# Reading a nanobody's interface with acylphosphatase-2

A tyrosine, flanked by a glutamate and a serine, sits in a long loop near the end of acylphosphatase-2. That loop and its surroundings form the target site for our binder, a 120-residue nanobody.

The target sequence is: MSTAGPLKSVDYEVFGRVQGRGPPYTEGEAKKIGVVGWVKNTSKGTVTGQVQGPEDKVNSMKSWLSKVGSPSSRIDRTNFSNEKTISKLEYSNFSIRY

The starting nanobody is: EVQLVESGGGLVQPGGSLTLSCAASGFTISFYLLAWYRQAPGKKRELVAGVTSFGWTLYMDSVKGRFTISRDNAKNSVYLQMNSLRAEDTAVYYCAATEDNYGGPPTEYWGQGTLVTVSS

Co-folded model of the target and the binder:
Amino acid sequence: MSTAGPLKSVDYEVFGRVQGRGPPYTEGEAKKIGVVGWVKNTSKGTVTGQVQGPEDKVNSMKSWLSKVGSPSSRIDRTNFSNEKTISKLEYSNFSIRY
Amino acid sequence: EVQLVESGGGLVQPGGSLTLSCAASGFTISFYLLAWYRQAPGKKRELVAGVTSFGWTLYMDSVKGRFTISRDNAKNSVYLQMNSLRAEDTAVYYCAATEDNYGGPPTEYWGQGTLVTVSS
Repeated sequence: MSTAGPLKSVDYEVFGRVQGRGPPYTEGEAKKIGVVGWVKNTSKGTVTGQVQGPEDKVNSMKSWLSKVGSPSSRIDRTNFSNEKTISKLEYSNFSIRY
Repeated sequence: EVQLVESGGGLVQPGGSLTLSCAASGFTISFYLLAWYRQAPGKKRELVAGVTSFGWTLYMDSVKGRFTISRDNAKNSVYLQMNSLRAEDTAVYYCAATEDNYGGPPTEYWGQGTLVTVSS
């Protein structure tokens, strides 16, 4: 009898006063929670990326991305897309992209 | 040639322990996510534990506290210490290595697997 939870992948885009020092805090929180993926600032002033990991950990990261964010951020909304079950992790760490 | 070779599988009683090893050759593991996956008969392959290139560990809930993944970059190897084994841990265990190719498909390597049977 297997007790394994599924691996999940989800894309995100965070809107509001979020650009600048946000990606290092996102990387730190991803490390704390235990997920892989990436984060970057966009030219539109949003923070975007992808999160992969066990479902409960991905859900924790989604909550942080929606409700908490970095200390100096104001999150107006967060969009999640392409949420799906995956059979393997596709990233070696959680990294900031430029 | 790139290879990942698992070893350490076998038959063990419930409550017992095993250490799985995975030796890499043909590449260095330093920048790879290293992970153990398992597949029980009739089930899909599932992540058991992973360790990122920065040393962060990931565990599925059912093994957290019982299994420990570790990497030894100097020996080009990854290990899974399995304690308090249960019948549901019975599966073929696969070692895998993944490297991000920055916008392209990730580079990934898989071992051939080692069987772990937990039975009284």

Every structure and binding effect here comes from computation rather than measurement. Residues are numbered sequentially along each chain, with no antibody scheme. All changes are in the binder, and each candidate is built on and compared with the current lead, the best design so far.

## F54G

Does F54G reduce how well the binder holds the target? No, the predicted hold becomes firmer.

The starting design has no reliable placement on the target. With glycine at this CDR2 position, the binder settles into place and G54 just grazes target N93. Since glycine contributes so little contact, the phenyl ring was probably in the way. This candidate becomes the current lead.

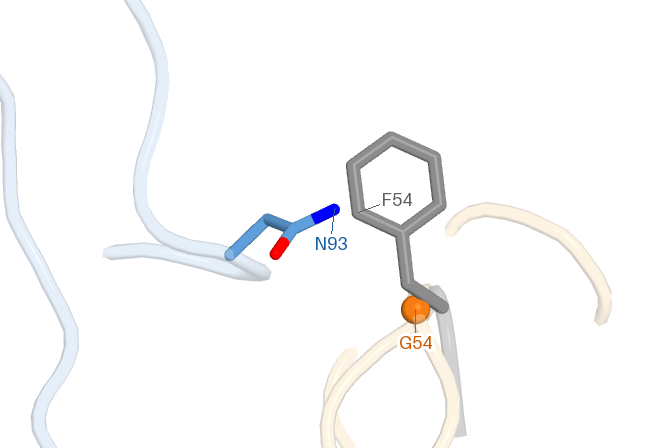
F54G beside target N93, with the old side chain in gray, the new one in orange and the target in blue. Here and below, any dashes link polar atoms that lie close in one sampled model; the description keeps to bonds found in a majority of the models.

## D100Y

True or false: D100Y makes the nanobody a weaker binder. True, it is predicted to be far weaker.

In CDR3, D100 rests against target Y91. With tyrosine there, no convincing complex forms in the model. The ring may be too large, or the aspartate's polar chemistry may be needed. D100 stays.

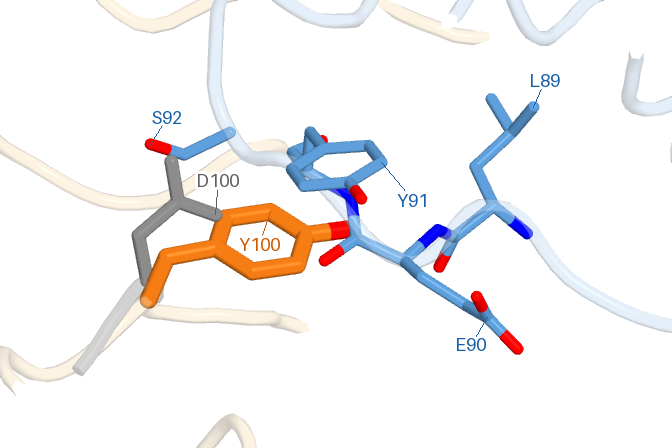
D100Y laid onto the earlier design's pose, with target L89, E90, Y91 and S92.

## L33M

Would you expect L33M to loosen the binder's hold? No, the computed hold is about the same.

Like leucine, methionine at this CDR1 position lies against target L89 and S92, so one sizeable hydrophobic side chain seems able to replace another. Nearby, binder W56 gains contact with target G34 and V35 and trades its packing on N93 for a hydrogen bond, to no net advantage. The current lead keeps L33.

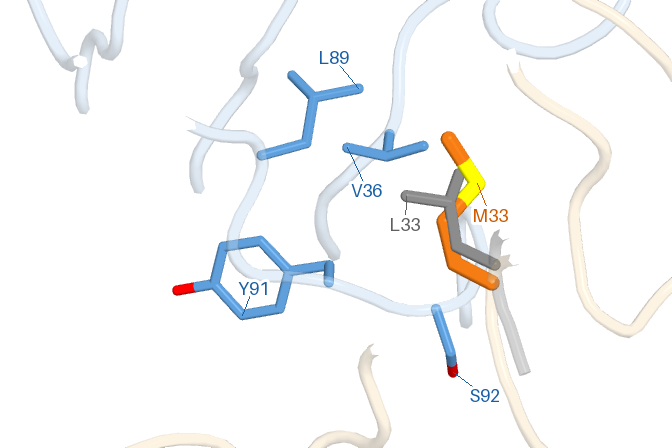
L33M with target V36, L89, Y91 and S92.

## W56E

If we make W56E, do we lose affinity? No, predicted affinity is roughly kept.

W56, in CDR2, leans on target K31, N93 and F94, while glutamate reaches only K31. A negative charge near that lysine might offset the lost contact, or the large ring may have been adding little. The change is not carried forward.

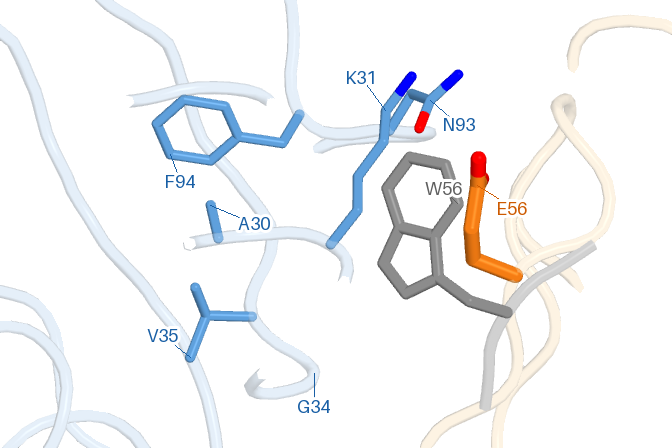
W56E with target A30, K31, G34, V35, N93 and F94.

## W56Q

Does W56Q reduce the binder's grip? No, the modelled grip is essentially unaffected.

Glutamine also touches only target K31. Because it is neutral and fares like glutamate, charge compensation looks unnecessary, and tryptophan's contacts with target N93 and F94 seem worth little. The current lead is unchanged.

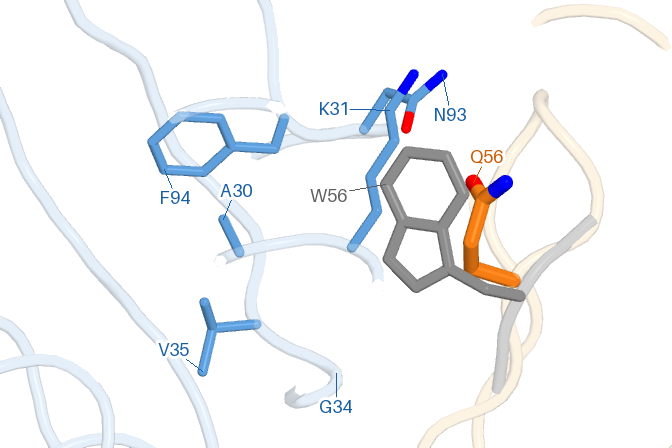
W56Q with target A30, K31, G34, V35, N93 and F94.

## G54N

True or false: G54N weakens binding. False; predicted binding barely shifts.

Asparagine brushes target N93, as glycine does. This position evidently has room for a modest polar side chain, which suggests that F54G helps by removing phenylalanine more than by adding flexibility. G54 is retained.

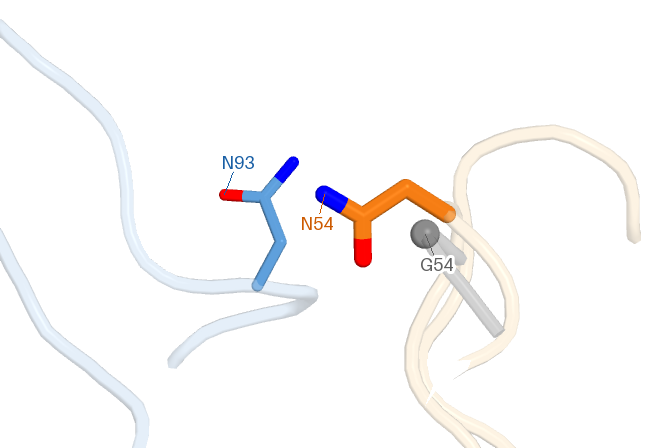
G54N beside target N93.

## Y59L/E108W

Would you expect Y59L/E108W to loosen the hold? Yes, in the prediction it loosens.

In CDR2, Y59 skims target P54, whereas L59 makes a backbone hydrogen bond to target K57. In CDR3, E108 packs against target K88 and forms a salt bridge with it. W108 gives up that charge pairing, but lies against target K88 and E90 and hydrogen-bonds to the backbone of L89. New contacts clearly need not mean a better design. Either change could be responsible, and neither is kept.

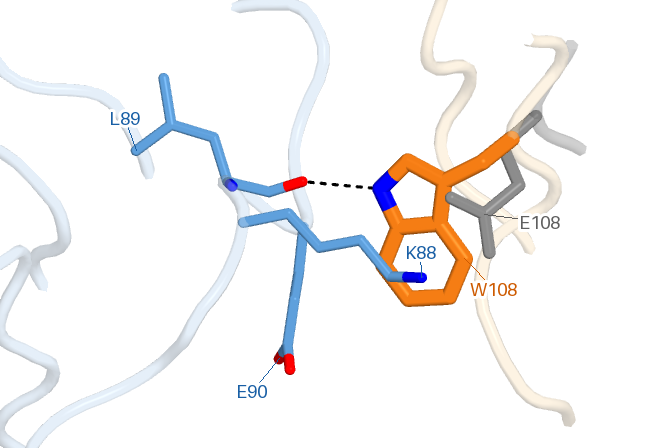
E108W with target K88, L89 and E90.

## L33A/G54A

If we make L33A/G54A, do we lose affinity? Yes, predicted affinity falls sharply.

The binder can no longer be placed reliably. Alanine is probably too short to replace L33 against target L89 and S92. G54 only grazes target N93 and tolerates asparagine, so L33A is the likelier cause, though this pair cannot prove it. Both changes are dropped.

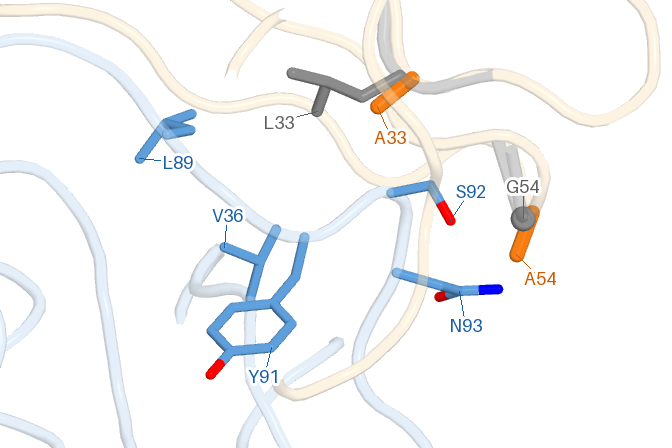
L33A/G54A laid onto the earlier design's pose, with target V36, L89, Y91, S92 and N93.

## W56Y/L58F

Does W56Y/L58F reduce how well the binder holds on? Yes, the predicted hold is reduced.

Y56 keeps tryptophan's contact with target K31 and exchanges packing on N93 and F94 for packing on G34 and hydrogen bonds to the backbone of V35 and F94. Also in CDR2, L58 lies on target G34 and V35, while F58 meets G34, V36 and L89. Meanwhile, binder L33 loses its contact with target L89. The phenyl ring may crowd it out, but this candidate alone cannot separate the changes. The pair is set aside.

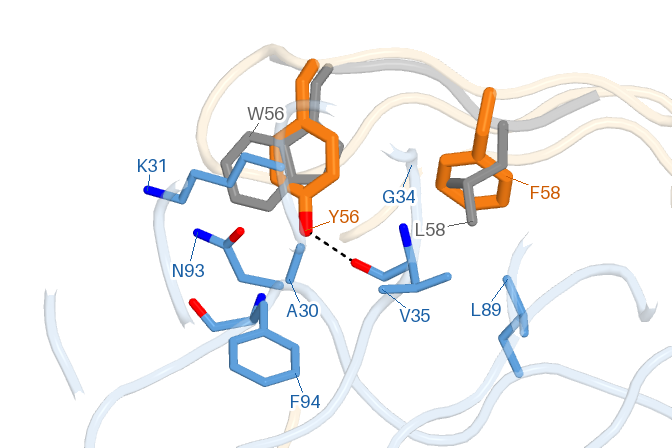
W56Y/L58F with target A30, K31, G34, V35, L89, N93 and F94.

## L33N

True or false: L33N makes for a weaker binder. True, computed binding is much weaker.

Asparagine is close to leucine in size, yet the model finds no dependable complex. Since methionine serves here, the likely requirement is a nonpolar surface against target L89, where an amide would shed water for little return. L33 stays.

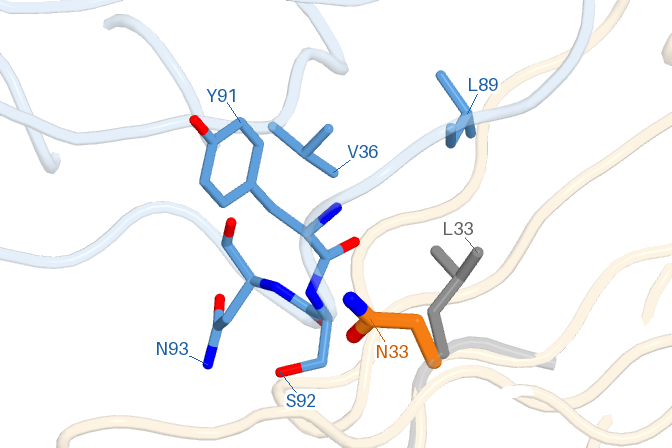
L33N laid onto the earlier design's pose, with target V36, L89, Y91, S92 and N93.

## F31T/T98V

Would you expect F31T/T98V to loosen the binder's hold? No, it is predicted to tighten it.

In CDR1, F31 hardly reaches target S92, while T31 makes a backbone hydrogen bond to it. In CDR3, V98 sits against target E90 as threonine did, with a methyl group in place of a hydroxyl. The benefit could come from the hydrogen bond, the less polar packing or both. The changes enter the current lead together.

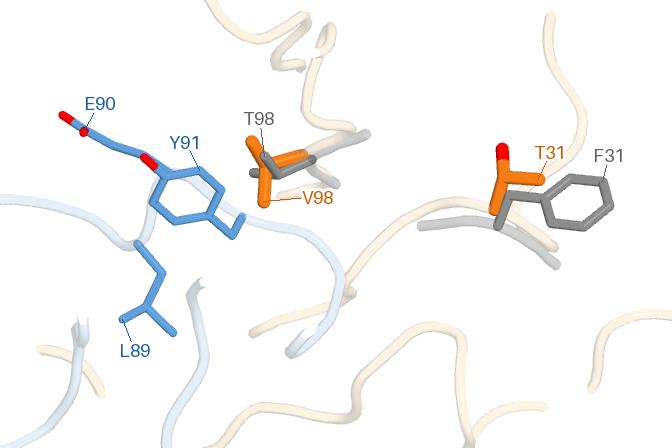
F31T/T98V with target L89, E90 and Y91.

## Y32F

If we make Y32F, do we lose affinity? No, computed affinity stays about level.

Either ring at this CDR1 position makes only glancing contact with target S92, so the tyrosine hydroxyl appears dispensable. The current lead keeps Y32.

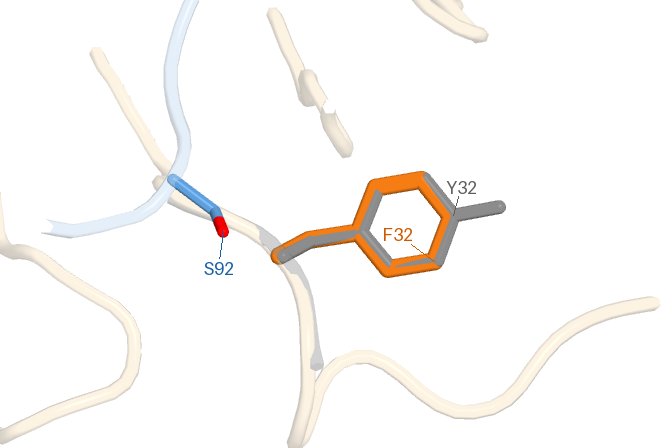
Y32F beside target S92.

## T52S/D100Y

Does T52S/D100Y reduce the binder's grip? Yes, the predicted grip is greatly reduced.

T52, in CDR2, lightly touches target V36, S92 and N93. D100 rests on target Y91 and, in the current lead, hydrogen-bonds to S92. After the changes, no trustworthy placement remains. D100Y alone had the same effect earlier, so it probably suffices, and we learn little about T52S. Neither is adopted.

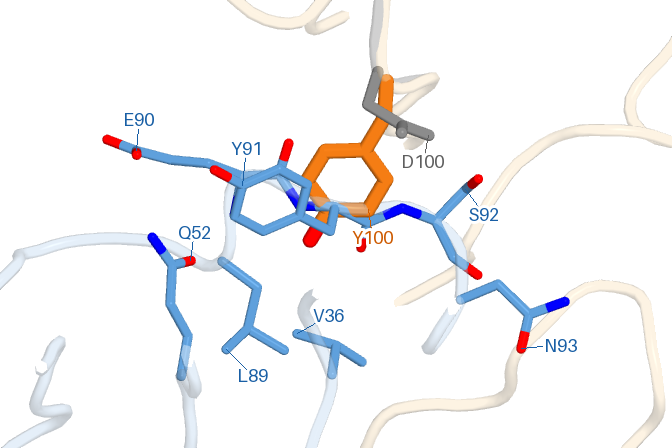
D100Y laid onto the earlier design's pose, with target V36, Q52, L89, E90, Y91, S92 and N93.

## W56Y

True or false: W56Y by itself weakens binding. False, the nanobody becomes a stronger binder in the prediction.

Tryptophan lies against target K31, N93 and F94. Tyrosine lies against K31 and G34 and hydrogen-bonds to the target backbone at V35 and F94, while binder T52 now packs against target N93. A ring that positions a hydroxyl by the backbone plausibly supplies what tryptophan, glutamate and glutamine do not.

W56Y joins the current lead. This also points to L58F as the burden in W56Y/L58F, although that candidate lacked F31T/T98V.

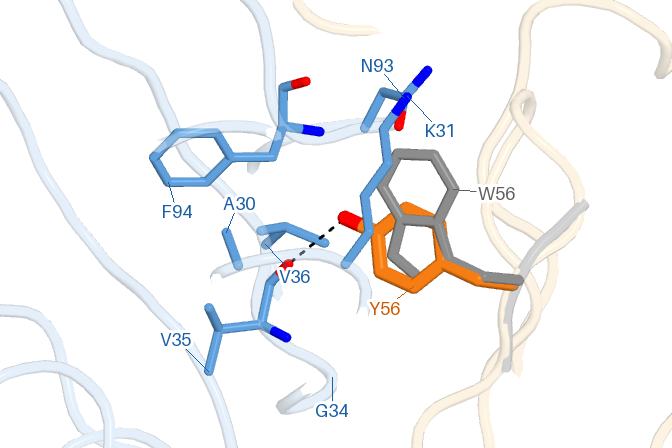
W56Y with target A30, K31, G34, V35, V36, N93 and F94.

## E108I

Would you expect E108I to loosen the hold? No, the modelled hold hardly changes.

Isoleucine loses the salt bridge to target K88 but still packs against that lysine. Elsewhere, binder V98 gains contact with target Y91, and binder P106 with target E90. These contacts may compensate, or the bridge may be worth little. Either way, its loss alone is an unconvincing explanation for Y59L/E108W. E108 is retained.

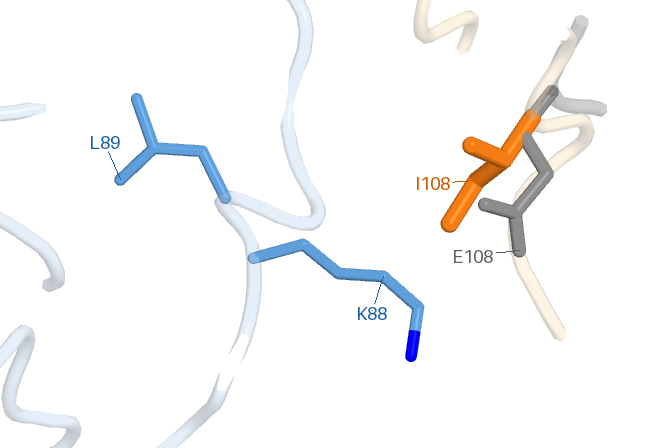
E108I with target K88 and L89.

## Y56R/L58V

If we make Y56R/L58V, do we lose affinity? Yes, expected affinity falls a long way.

The model no longer settles on a complex. Arginine removes the ring and hydroxyl that suit target K31, G34, V35 and F94, and may be repelled by that lysine. Valine may be too short to cover target G34 and V36 as L58 does. Their shares are unknown, and both changes are discarded.

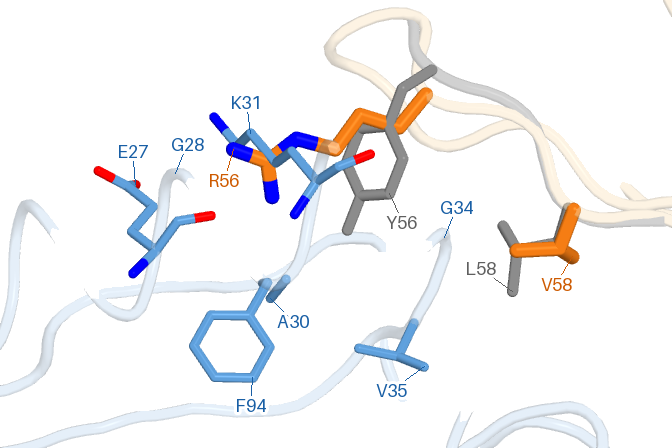
Y56R/L58V laid onto the earlier design's pose, with target E27, G28, A30, K31, G34, V35 and F94.

## D100I

Does D100I reduce how well the binder holds the target? Yes, the computed hold is far weaker.

D100 now packs against target Y91 and hydrogen-bonds to both the backbone and side chain of S92. Isoleucine's side chain cannot form such bonds, and the binder loses any reliable placement. Together with D100Y, this suggests a need for a compact hydrogen-bond acceptor. D100 stays.

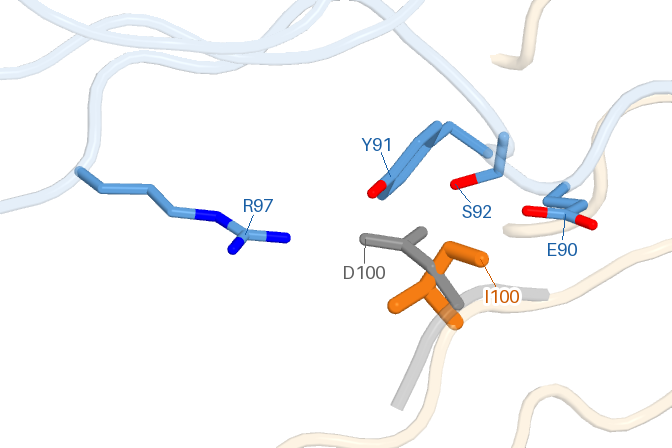
D100I laid onto the earlier design's pose, with target E90, Y91, S92 and R97.

## T31D

True or false: T31D makes the nanobody a weaker binder. False; its predicted binding barely moves.

In the current lead, T31 only brushes target S92, and aspartate does likewise. The position seems peripheral enough to accept either small polar residue. T31 is kept.

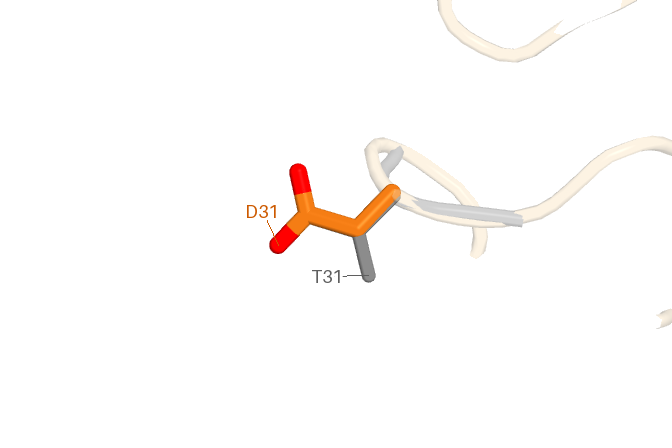
T31D, with no target residue close enough to be drawn.

## F31T/F54G/W56Y/T98V together

The best design overall is the lead established by W56Y, which also carries F54G and F31T/T98V. It ranks far above the start, and its predicted interface is moderately confident.

Its sequence is: EVQLVESGGGLVQPGGSLTLSCAASGFTISTYLLAWYRQAPGKKRELVAGVTSGGYTLYMDSVKGRFTISRDNAKNSVYLQMNSLRAEDTAVYYCAAVEDNYGGPPTEYWGQGTLVTVSS

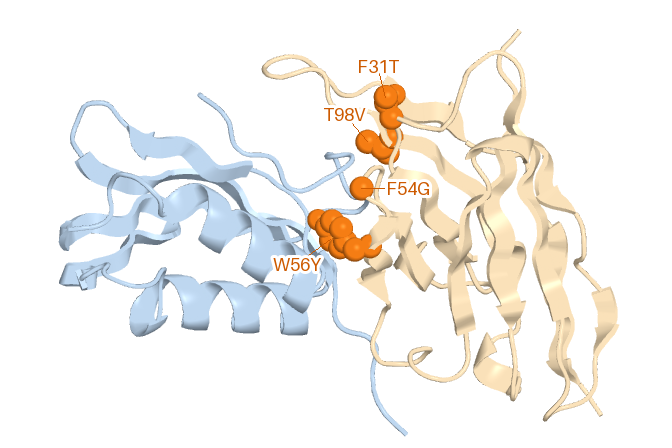
The whole final complex, with the target in pale blue, the binder in pale orange and the side chains that differ from the start as orange spheres.

## What this target wants from a binder

Along the target loop from K88 to N93, the predictions favor a sizeable hydrophobic side chain at binder position 33, leucine or methionine, against target L89. They also favor aspartate at position 100, which packs on target Y91 and hydrogen-bonds to S92. Around target G34, they favor tyrosine at binder position 56, bonding to the target backbone, with leucine beside it at 58.

Binder positions 31, 32, 54 and 108 are more forgiving. Glycine or asparagine serves at 54, and glutamate or isoleucine at 108, while T31 and V98 are favored as a pair. Other modelled contacts remain untested: binder S53 bonds to target S92 and N93, binder Y102 meets target R97, and framework residues Y37, L47 and W110 cover target K88 and L89 between them.

The predictions argue against phenylalanine at binder position 54, asparagine at 33, and tyrosine or isoleucine at 100. They also disfavor L33A/G54A, Y59L/E108W, W56Y/L58F and Y56R/L58V, each judged as a pair.